# Nanobody variants against a RelE/ParE family toxin

A single tyrosine on a strand stood out in an otherwise helical site on the target, a type II toxin-antitoxin system RelE/ParE family toxin from Lactobacillaceae. The binder was a nanobody of 122 residues.

Target sequence: MMEQWKIIYSNQSRVDLLNIDNYIRYDLLSPMAANRITDKFLNMIKNLNSMPKRYPLYPEEPWYSLGLRYFPVENYIVFYHLEDNKQIVQIIRIMYSGQDISGNLPTKLNN

Starting nanobody: QLQLVESGGGLVQAGGSLRLSCTASGFDDSMGWFRQGPGKEREFVASINVIIGRTYYADSVKGRFTISRDNAKNTLYLQMNSLKSEDTAVYYCATGWPYSGALGRPDGWDYWGKGTRVTVSS

In silico complex, binder last:
Amino acid sequence: MMEQWKIIYSNQSRVDLLNIDNYIRYDLLSPMAANRITDKFLNMIKNLNSMPKRYPLYPEEPWYSLGLRYFPVENYIVFYHLEDNKQIVQIIRIMYSGQDISGNLPTKLNN
Amino acid sequence: QLQLVESGGGLVQAGGSLRLSCTASGFDDSMGWFRQGPGKEREFVASINVIIGRTYYADSVKGRFTISRDNAKNTLYLQMNSLKSEDTAVYYCATGWPYSGALGRPDGWDYWGKGTRVTVSS
């Protein structure tokens, strides 16, 4: 029996993805690369509709105890949280791996 | 189960404008418009990715057509200005998860409306 979770993007994660696309497209002058990585994000995030617990919990508190999960997409990290009782995958943030990750993660996952 | 309903088609003189609407019970990550002229295959017109808000246009309509969305009403729009006789077609609303490099491929779109006819007279 296939499990089907609903994917919901937070407002900040939508802005994160747009900012990544804009940076590659306009600052790096690479519109085809921007298309490619945006497609990859959308496809890999969509695949969380099945078996979304396969990726690890983020190892720092408070996020570990809050159940924040993460996986890489090239030089970026997708952070998400599961509402098991509703079978919802909430996309929390999408961040460049070289930035201050812990300083920019929210301390509340459902807001 | 997901139903898309287009409206706003009609007869218009060349140089005129029309606004198409598509209402749906829900949309996927991408929403778009295709058209099919007499004796032609269905061709891509415009799309919007609802996750990041980026729009895409066929070269033949750039600068004349504008795609937009009203999130509150689950409605997709196509504003068509400076219409030409070659814009005569049945216009279809679609939604799905097409790759950005394959937006013009109808098989990348999962759900389709029944279409609304646009006729541009000279």
């Amino acid at each position: 029996m296939m499990e089907q979770w609903k994917i919901i993007y937070s407002n900040q994660s939508r802005v994160d993805l747009l900012n990544i696309d804009n940076y590659i497209r306009y600052d790096l002058l690479s519109p085809m690369a921007a298309n490619r990585i945006t497609d990859k994000f959308l496809n890999m995030i969509k695949n969380l509709n099945s078996m979304p617990k396969r990726y690890p919990l983020y190892p720092e508190e408070p996020w570990y105890s809050l159940g924040l999960r993460y996986f890489p997409v090239e030089n970026y990290i997708v952070f998400y949280h599961l509402e098991d009782n509703k079978q919802i995958v909430q996309i929390i943030r999408i961040m460049y791996s070289g930035q201050d990750i812990s300083g920019n993660l929210p301390t509340k996952l459902n807001n | 189960q997901l139903q898309l309903v287009e409206s706003g088609g009609g007869l218009v003189q060349a140089g005129g404008s029309l606004r198409l609407s598509c209402t749906a019970s829900g949309f996927d990550d991408s929403m778009g418009w295709f058209r099919q002229g007499p004796g032609k295959e269905r061709e891509f017109v415009a799309s919007i990715n609802v996750i990041i808000g980026r729009t895409y246009y066929a070269d033949s309509v750039k600068g004349r057509f504008t795609i937009s969305r009203d999130n509150a009403k689950n409605t997709l729009y196509l504003q068509m200005n400076s219409l030409k006789s070659e814009d005569t077609a049945v216009y279809y609303c679609a939604t799905g998860w097409p790759y950005s490099g394959a937006l013009g491929r109808p098989d990348g779109w999962d759900y389709w409306g029944k279409g609304t006819r646009v006729t541009v007279s000279s």

All structures and binding outcomes here came from prediction, and none was measured. Residues were numbered sequentially along each chain, without an antibody numbering scheme. Each trial made one swap in the current lead, the best nanobody up to that point.

## Trial 1: Ile51Thr

With Ile51Thr, predicted binding went down sharply. In the starting nanobody, Ile51 rested against target Tyr9 and Leu42, whereas the variant could not be placed reliably on the target. Threonine is smaller and more polar, so it probably covered this hydrophobic patch poorly.

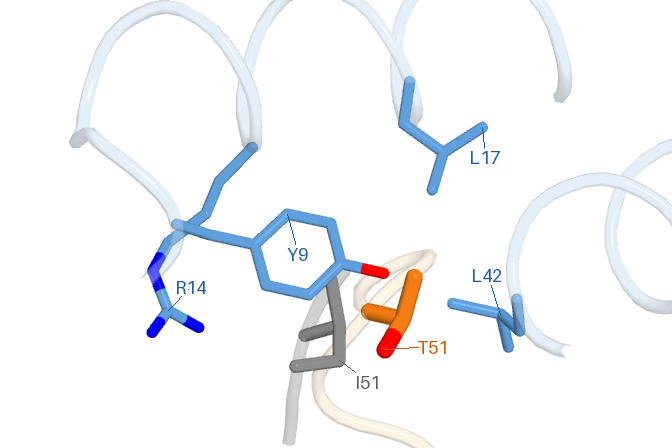
Ile51Thr laid onto the earlier pose, with the old side chain gray, the new one orange, and target Tyr9, Arg14, Leu17 and Leu42 blue. In every panel, a dashed line is a polar contact in that particular model; a bond that most other predictions lack is treated as absent in the text.

## Trial 2: Ser30Tyr

Judged against the current lead, the Ser30Tyr variant's modelled hold on the target was firmer. Ser30 had made no consistent contact, while the tyrosine just reached target Asp39. Its longer side chain may have extended the interface, though so light a contact explained little. The swap was carried forward.

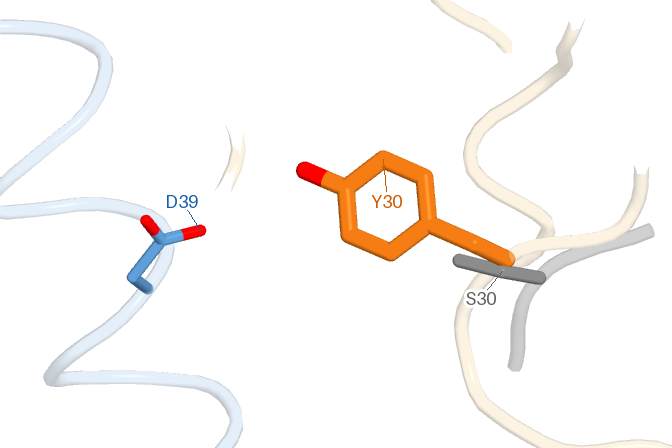
Ser30Tyr beside target Asp39.

## Trial 3: Asp29Ser

Asp29Ser was predicted to be unfavorable for binding. Asp29 had formed a salt bridge with target Lys46, but serine only grazed target Leu42. The backbone hydrogen bond between binder Val50 and target Arg14 also disappeared. Either loss could have contributed, and the aspartate stayed.

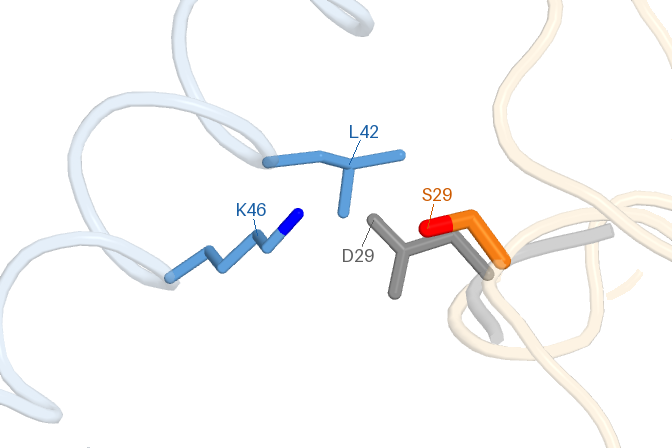
Asp29Ser with target Leu42 and Lys46.

## Trial 4: Arg54Trp

Built from the current lead, the Arg54Trp variant was predicted to be much the weaker binder. Arg54 had made a salt bridge with target Asp21 and hydrogen bonds to Asn22 and Tyr26, and lay against target Arg25 despite their shared charge. Tryptophan gave no dependable binding arrangement. Its rigid, uncharged ring presumably could not reproduce that polar network.

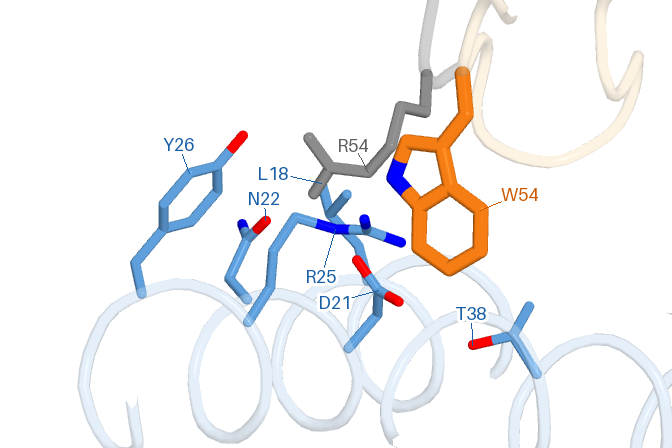
Arg54Trp among target Asp21, Asn22, Arg25 and Tyr26.

## Trial 5: Asp28Arg

Asp28Arg in the binder was expected to leave affinity about intact. The salt bridge from Asp28 to target Lys46 was lost, and arginine found no lasting partner. Tolerance of a charge reversal suggested that this bridge brought little net benefit. The swap was not kept.

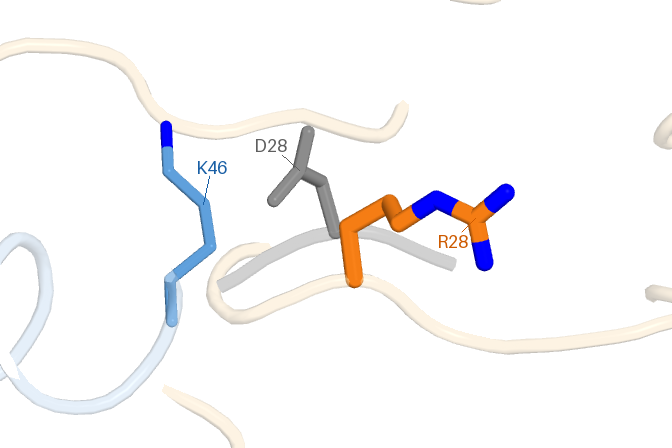
Asp28Arg with target Lys46.

## Trial 6: Arg54Lys

Following Arg54Lys, computed affinity decreased greatly relative to the current lead. Lysine retained the positive charge that had paired with target Asp21, yet no convincing complex emerged. Arginine's longer reach and broad guanidinium group were probably needed to engage target Asn22 and Tyr26 at the same time.

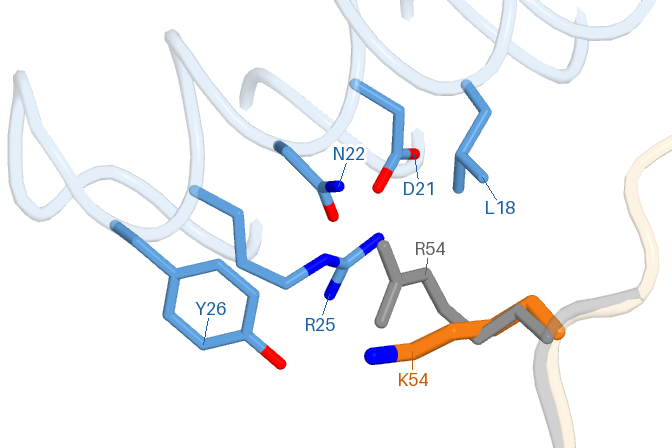
Arg54Lys laid onto the earlier pose, near target Asp21, Asn22, Arg25 and Tyr26.

## Trial 7: Val50Glu

With Val50Glu, predicted binding stayed roughly put. Both residues made a backbone hydrogen bond to target Arg14, which may explain why the side chain mattered little. Binder Tyr30 gained a hydrogen bond to target Asp39 and contact with Leu42, without a clear overall benefit. Valine remained in the current lead.

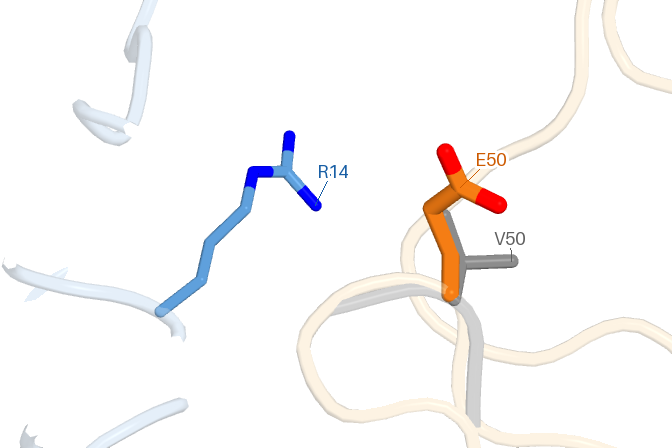
Val50Glu beside target Arg14.

## Trial 8: Arg54Leu

Compared with the current lead, the Arg54Leu variant had a far looser predicted hold. Its position on the target was uncertain, leaving no new contacts to interpret. Leucine's side chain offers neither charge nor hydrogen bonds, so it likely left target Asp21, Asn22 and Tyr26 without their partner.

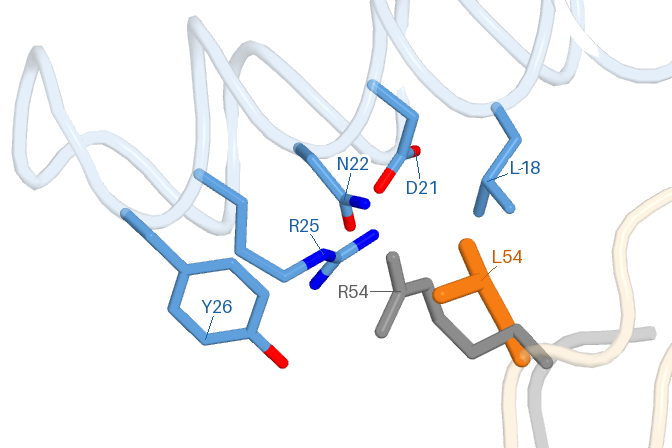
Arg54Leu with target Leu18, Asp21, Asn22, Arg25 and Tyr26.

## Trial 9: Ile52Tyr

Ile52Tyr was strongly unfavorable for modelled binding. Ile52 had nestled against Leu17, Leu18 and Asp21 on a helical stretch of the target, and the variant settled into no trustworthy orientation. The bulkier ring and its hydroxyl may have fitted poorly where a compact aliphatic side chain had sat.

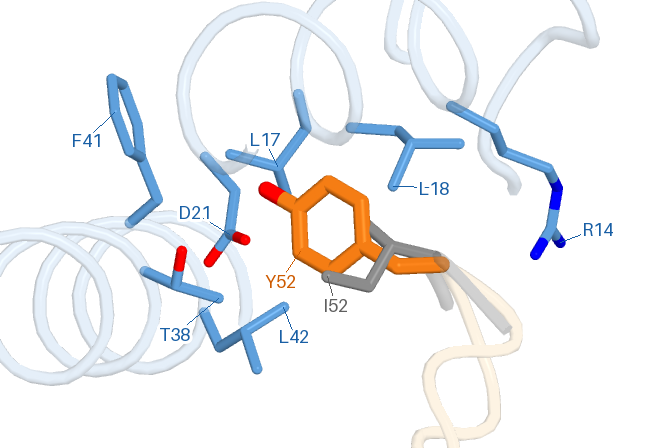
Ile52Tyr laid onto the earlier pose, near target Leu17, Leu18, Asp21 and Phe41.

## Trial 10: Tyr56Arg

The Tyr56Arg variant, made from the current lead, was predicted to bind neither appreciably more strongly nor more weakly. Neither residue kept in contact with the target, consistent with a position outside the working interface. The swap was left behind.

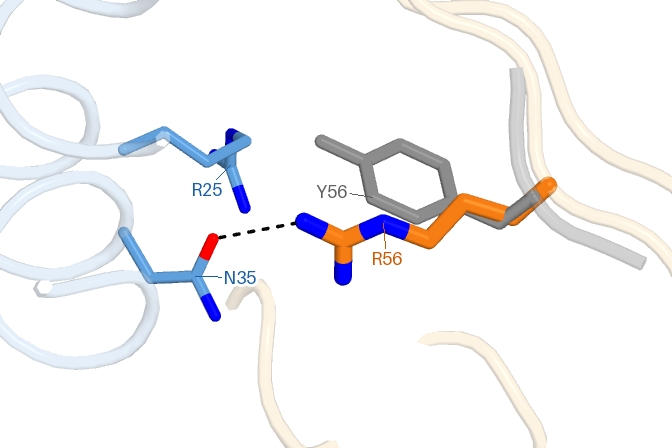
Tyr56Arg with target Arg25 and Asn35.

## Trial 11: Asp28Gly

Asp28Gly was expected to raise affinity for the target substantially. Glycine gave up the salt bridge to target Lys46 and made no stable contact itself, while binder Tyr99 came to rest against target Asp39. Arginine had also removed the aspartate, with no gain, so glycine's small size or backbone freedom may have let the loop sit better. This variant became the current lead, with Tyr30 retained.

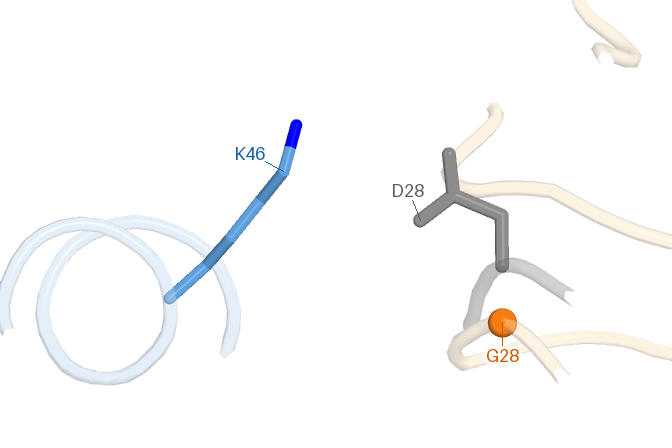
Asp28Gly with target Lys46.

## Trial 12: Ile51Glu

After Ile51Glu, predicted affinity fell far below that of the current lead. Isoleucine had again been lying against target Tyr9 and Leu42, and glutamate yielded no reliable complex. Burying a charge is costly, and together with the threonine result this suggested a need for a nonpolar side chain.

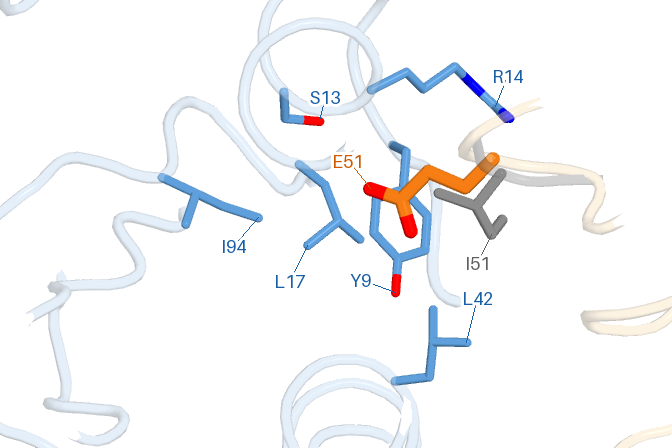
Ile51Glu laid onto the earlier pose, near target Tyr9, Arg14, Leu17 and Leu42.

## Trial 13: Arg54Lys

When Arg54Lys was tried in the lead that now carried Gly28, computed binding went down steeply. Arginine's links to target Asp21, Asn22 and Tyr26 again gave way to an uncertain placement. The gain at binder position 28 apparently could not compensate for disturbing this network.

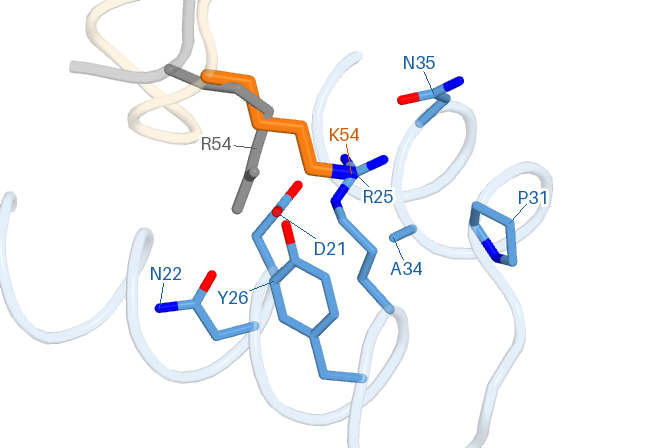
Arg54Lys laid onto the earlier pose, with target Asp21, Asn22, Arg25, Tyr26 and Asn35.

## Trial 14: Ser100Gly

Against the current lead, the Ser100Gly variant's predicted grip was firmer. Glycine lost serine's side-chain hydrogen bond to target Asp39 but kept the backbone one. Binder Tyr30 gained a hydrogen bond to that aspartate, and both it and binder Tyr99 now pressed against target Leu42.

Removing the side chain may have let the tyrosines settle closer. The same Tyr30 contacts had appeared with Val50Glu without benefit, however, so they were unlikely to be the whole explanation. The swap was carried forward.

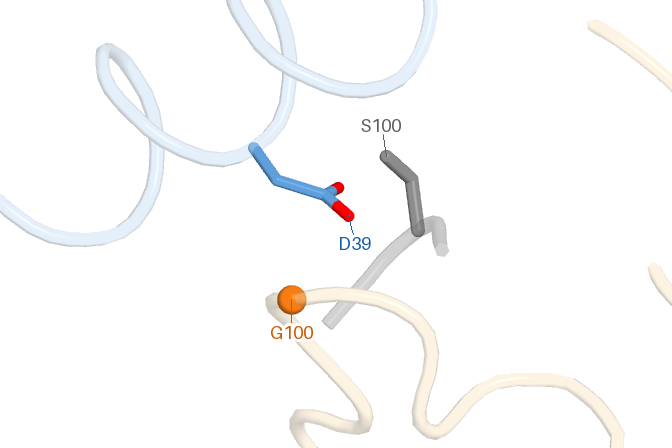
Ser100Gly beside target Asp39, with the old binder laid onto the new pose.

## Trial 15: Gly100Asn

Gly100Asn was predicted to be highly unfavorable for binding. Asparagine kept the backbone bond to target Asp39 and added packing and a hydrogen bond with target Asn35. Meanwhile, binder Tyr30 lost its bond to Asp39, and binder Tyr99 lost contact with target Leu42 and Asn43. As with serine, a side chain here seemed to gain local contacts at the tyrosines' expense. Glycine stayed.

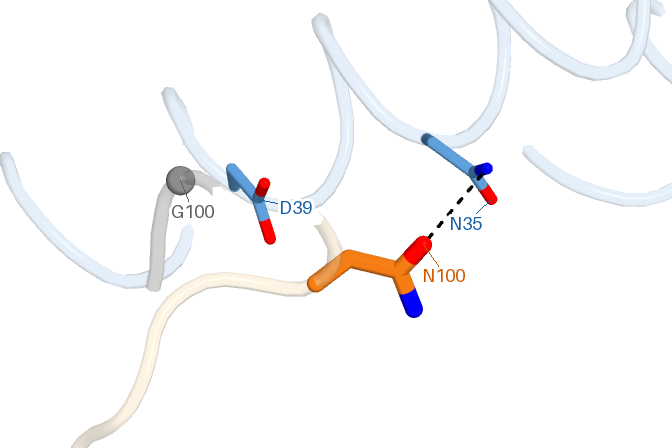
Gly100Asn with target Asn35 and Asp39, the old binder laid onto the new pose.

## Trial 16: Asn49Pro

Built from the current lead, the Asn49Pro variant was by far the weaker binder in the prediction. Asn49 had only brushed target Thr38 and Leu42, yet the variant could not be positioned with confidence. Those light contacts did not explain so large a drop. Proline may have distorted the backbone leading into binder residues 50 to 54, and the swap was dropped.

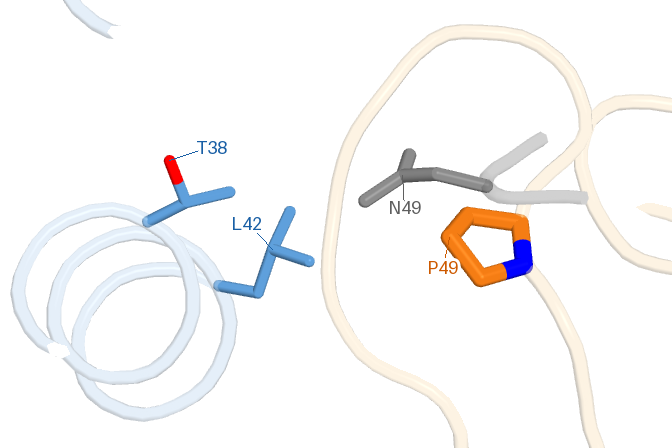
Asn49Pro with target Thr38 and Leu42.

## The resulting design and the target's preferences

The best design overall was Asp28Gly+Ser30Tyr+Ser100Gly, from trial 14. It was predicted to bind far better than the start, with a confidently modelled interface.

Final nanobody: QLQLVESGGGLVQAGGSLRLSCTASGFGDYMGWFRQGPGKEREFVASINVIIGRTYYADSVKGRFTISRDNAKNTLYLQMNSLKSEDTAVYYCATGWPYGGALGRPDGWDYWGKGTRVTVSS

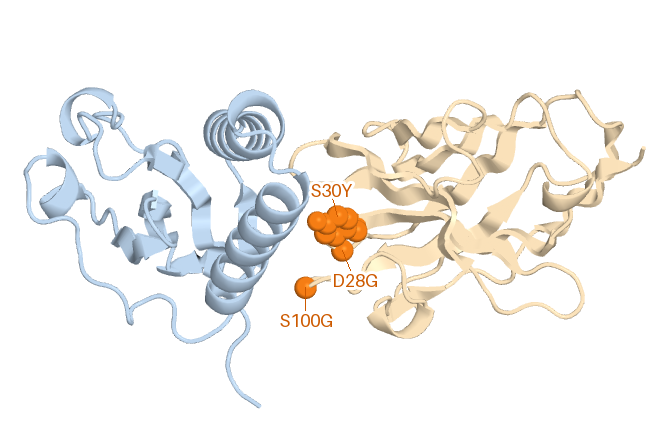
The whole final complex, with the target pale blue, the binder pale orange, and the side chains that differ from the start as orange spheres.

The predictions favored a hydrophobic anchor beside a polar one. Binder Ile51 covered target Tyr9 and Leu42, and Ile52 met target Leu17, Leu18 and Asp21. Binder Arg54 tied together target Asp21, Asn22 and Tyr26, and even lysine could not replace it. Binder positions 50 and 51 added backbone hydrogen bonds to target Arg14.

Along the target's stretch from Asp39 to Lys46, the predictions favored aromatic contacts from binder Tyr30, Trp97 and Tyr99, although the last two were never varied. Glycine did best among the residues tried at binder positions 28 and 100, even at the cost of a polar contact. Aspartate was preferred to serine at 29, though its salt bridge was not among the final contacts. The swaps tried at 50 and 56 made little difference.

The changes to avoid, according to the predictions, were polar or charged residues at binder position 51, a bulky ring at 52, loss of arginine at 54, added bulk at 100, and proline at 49.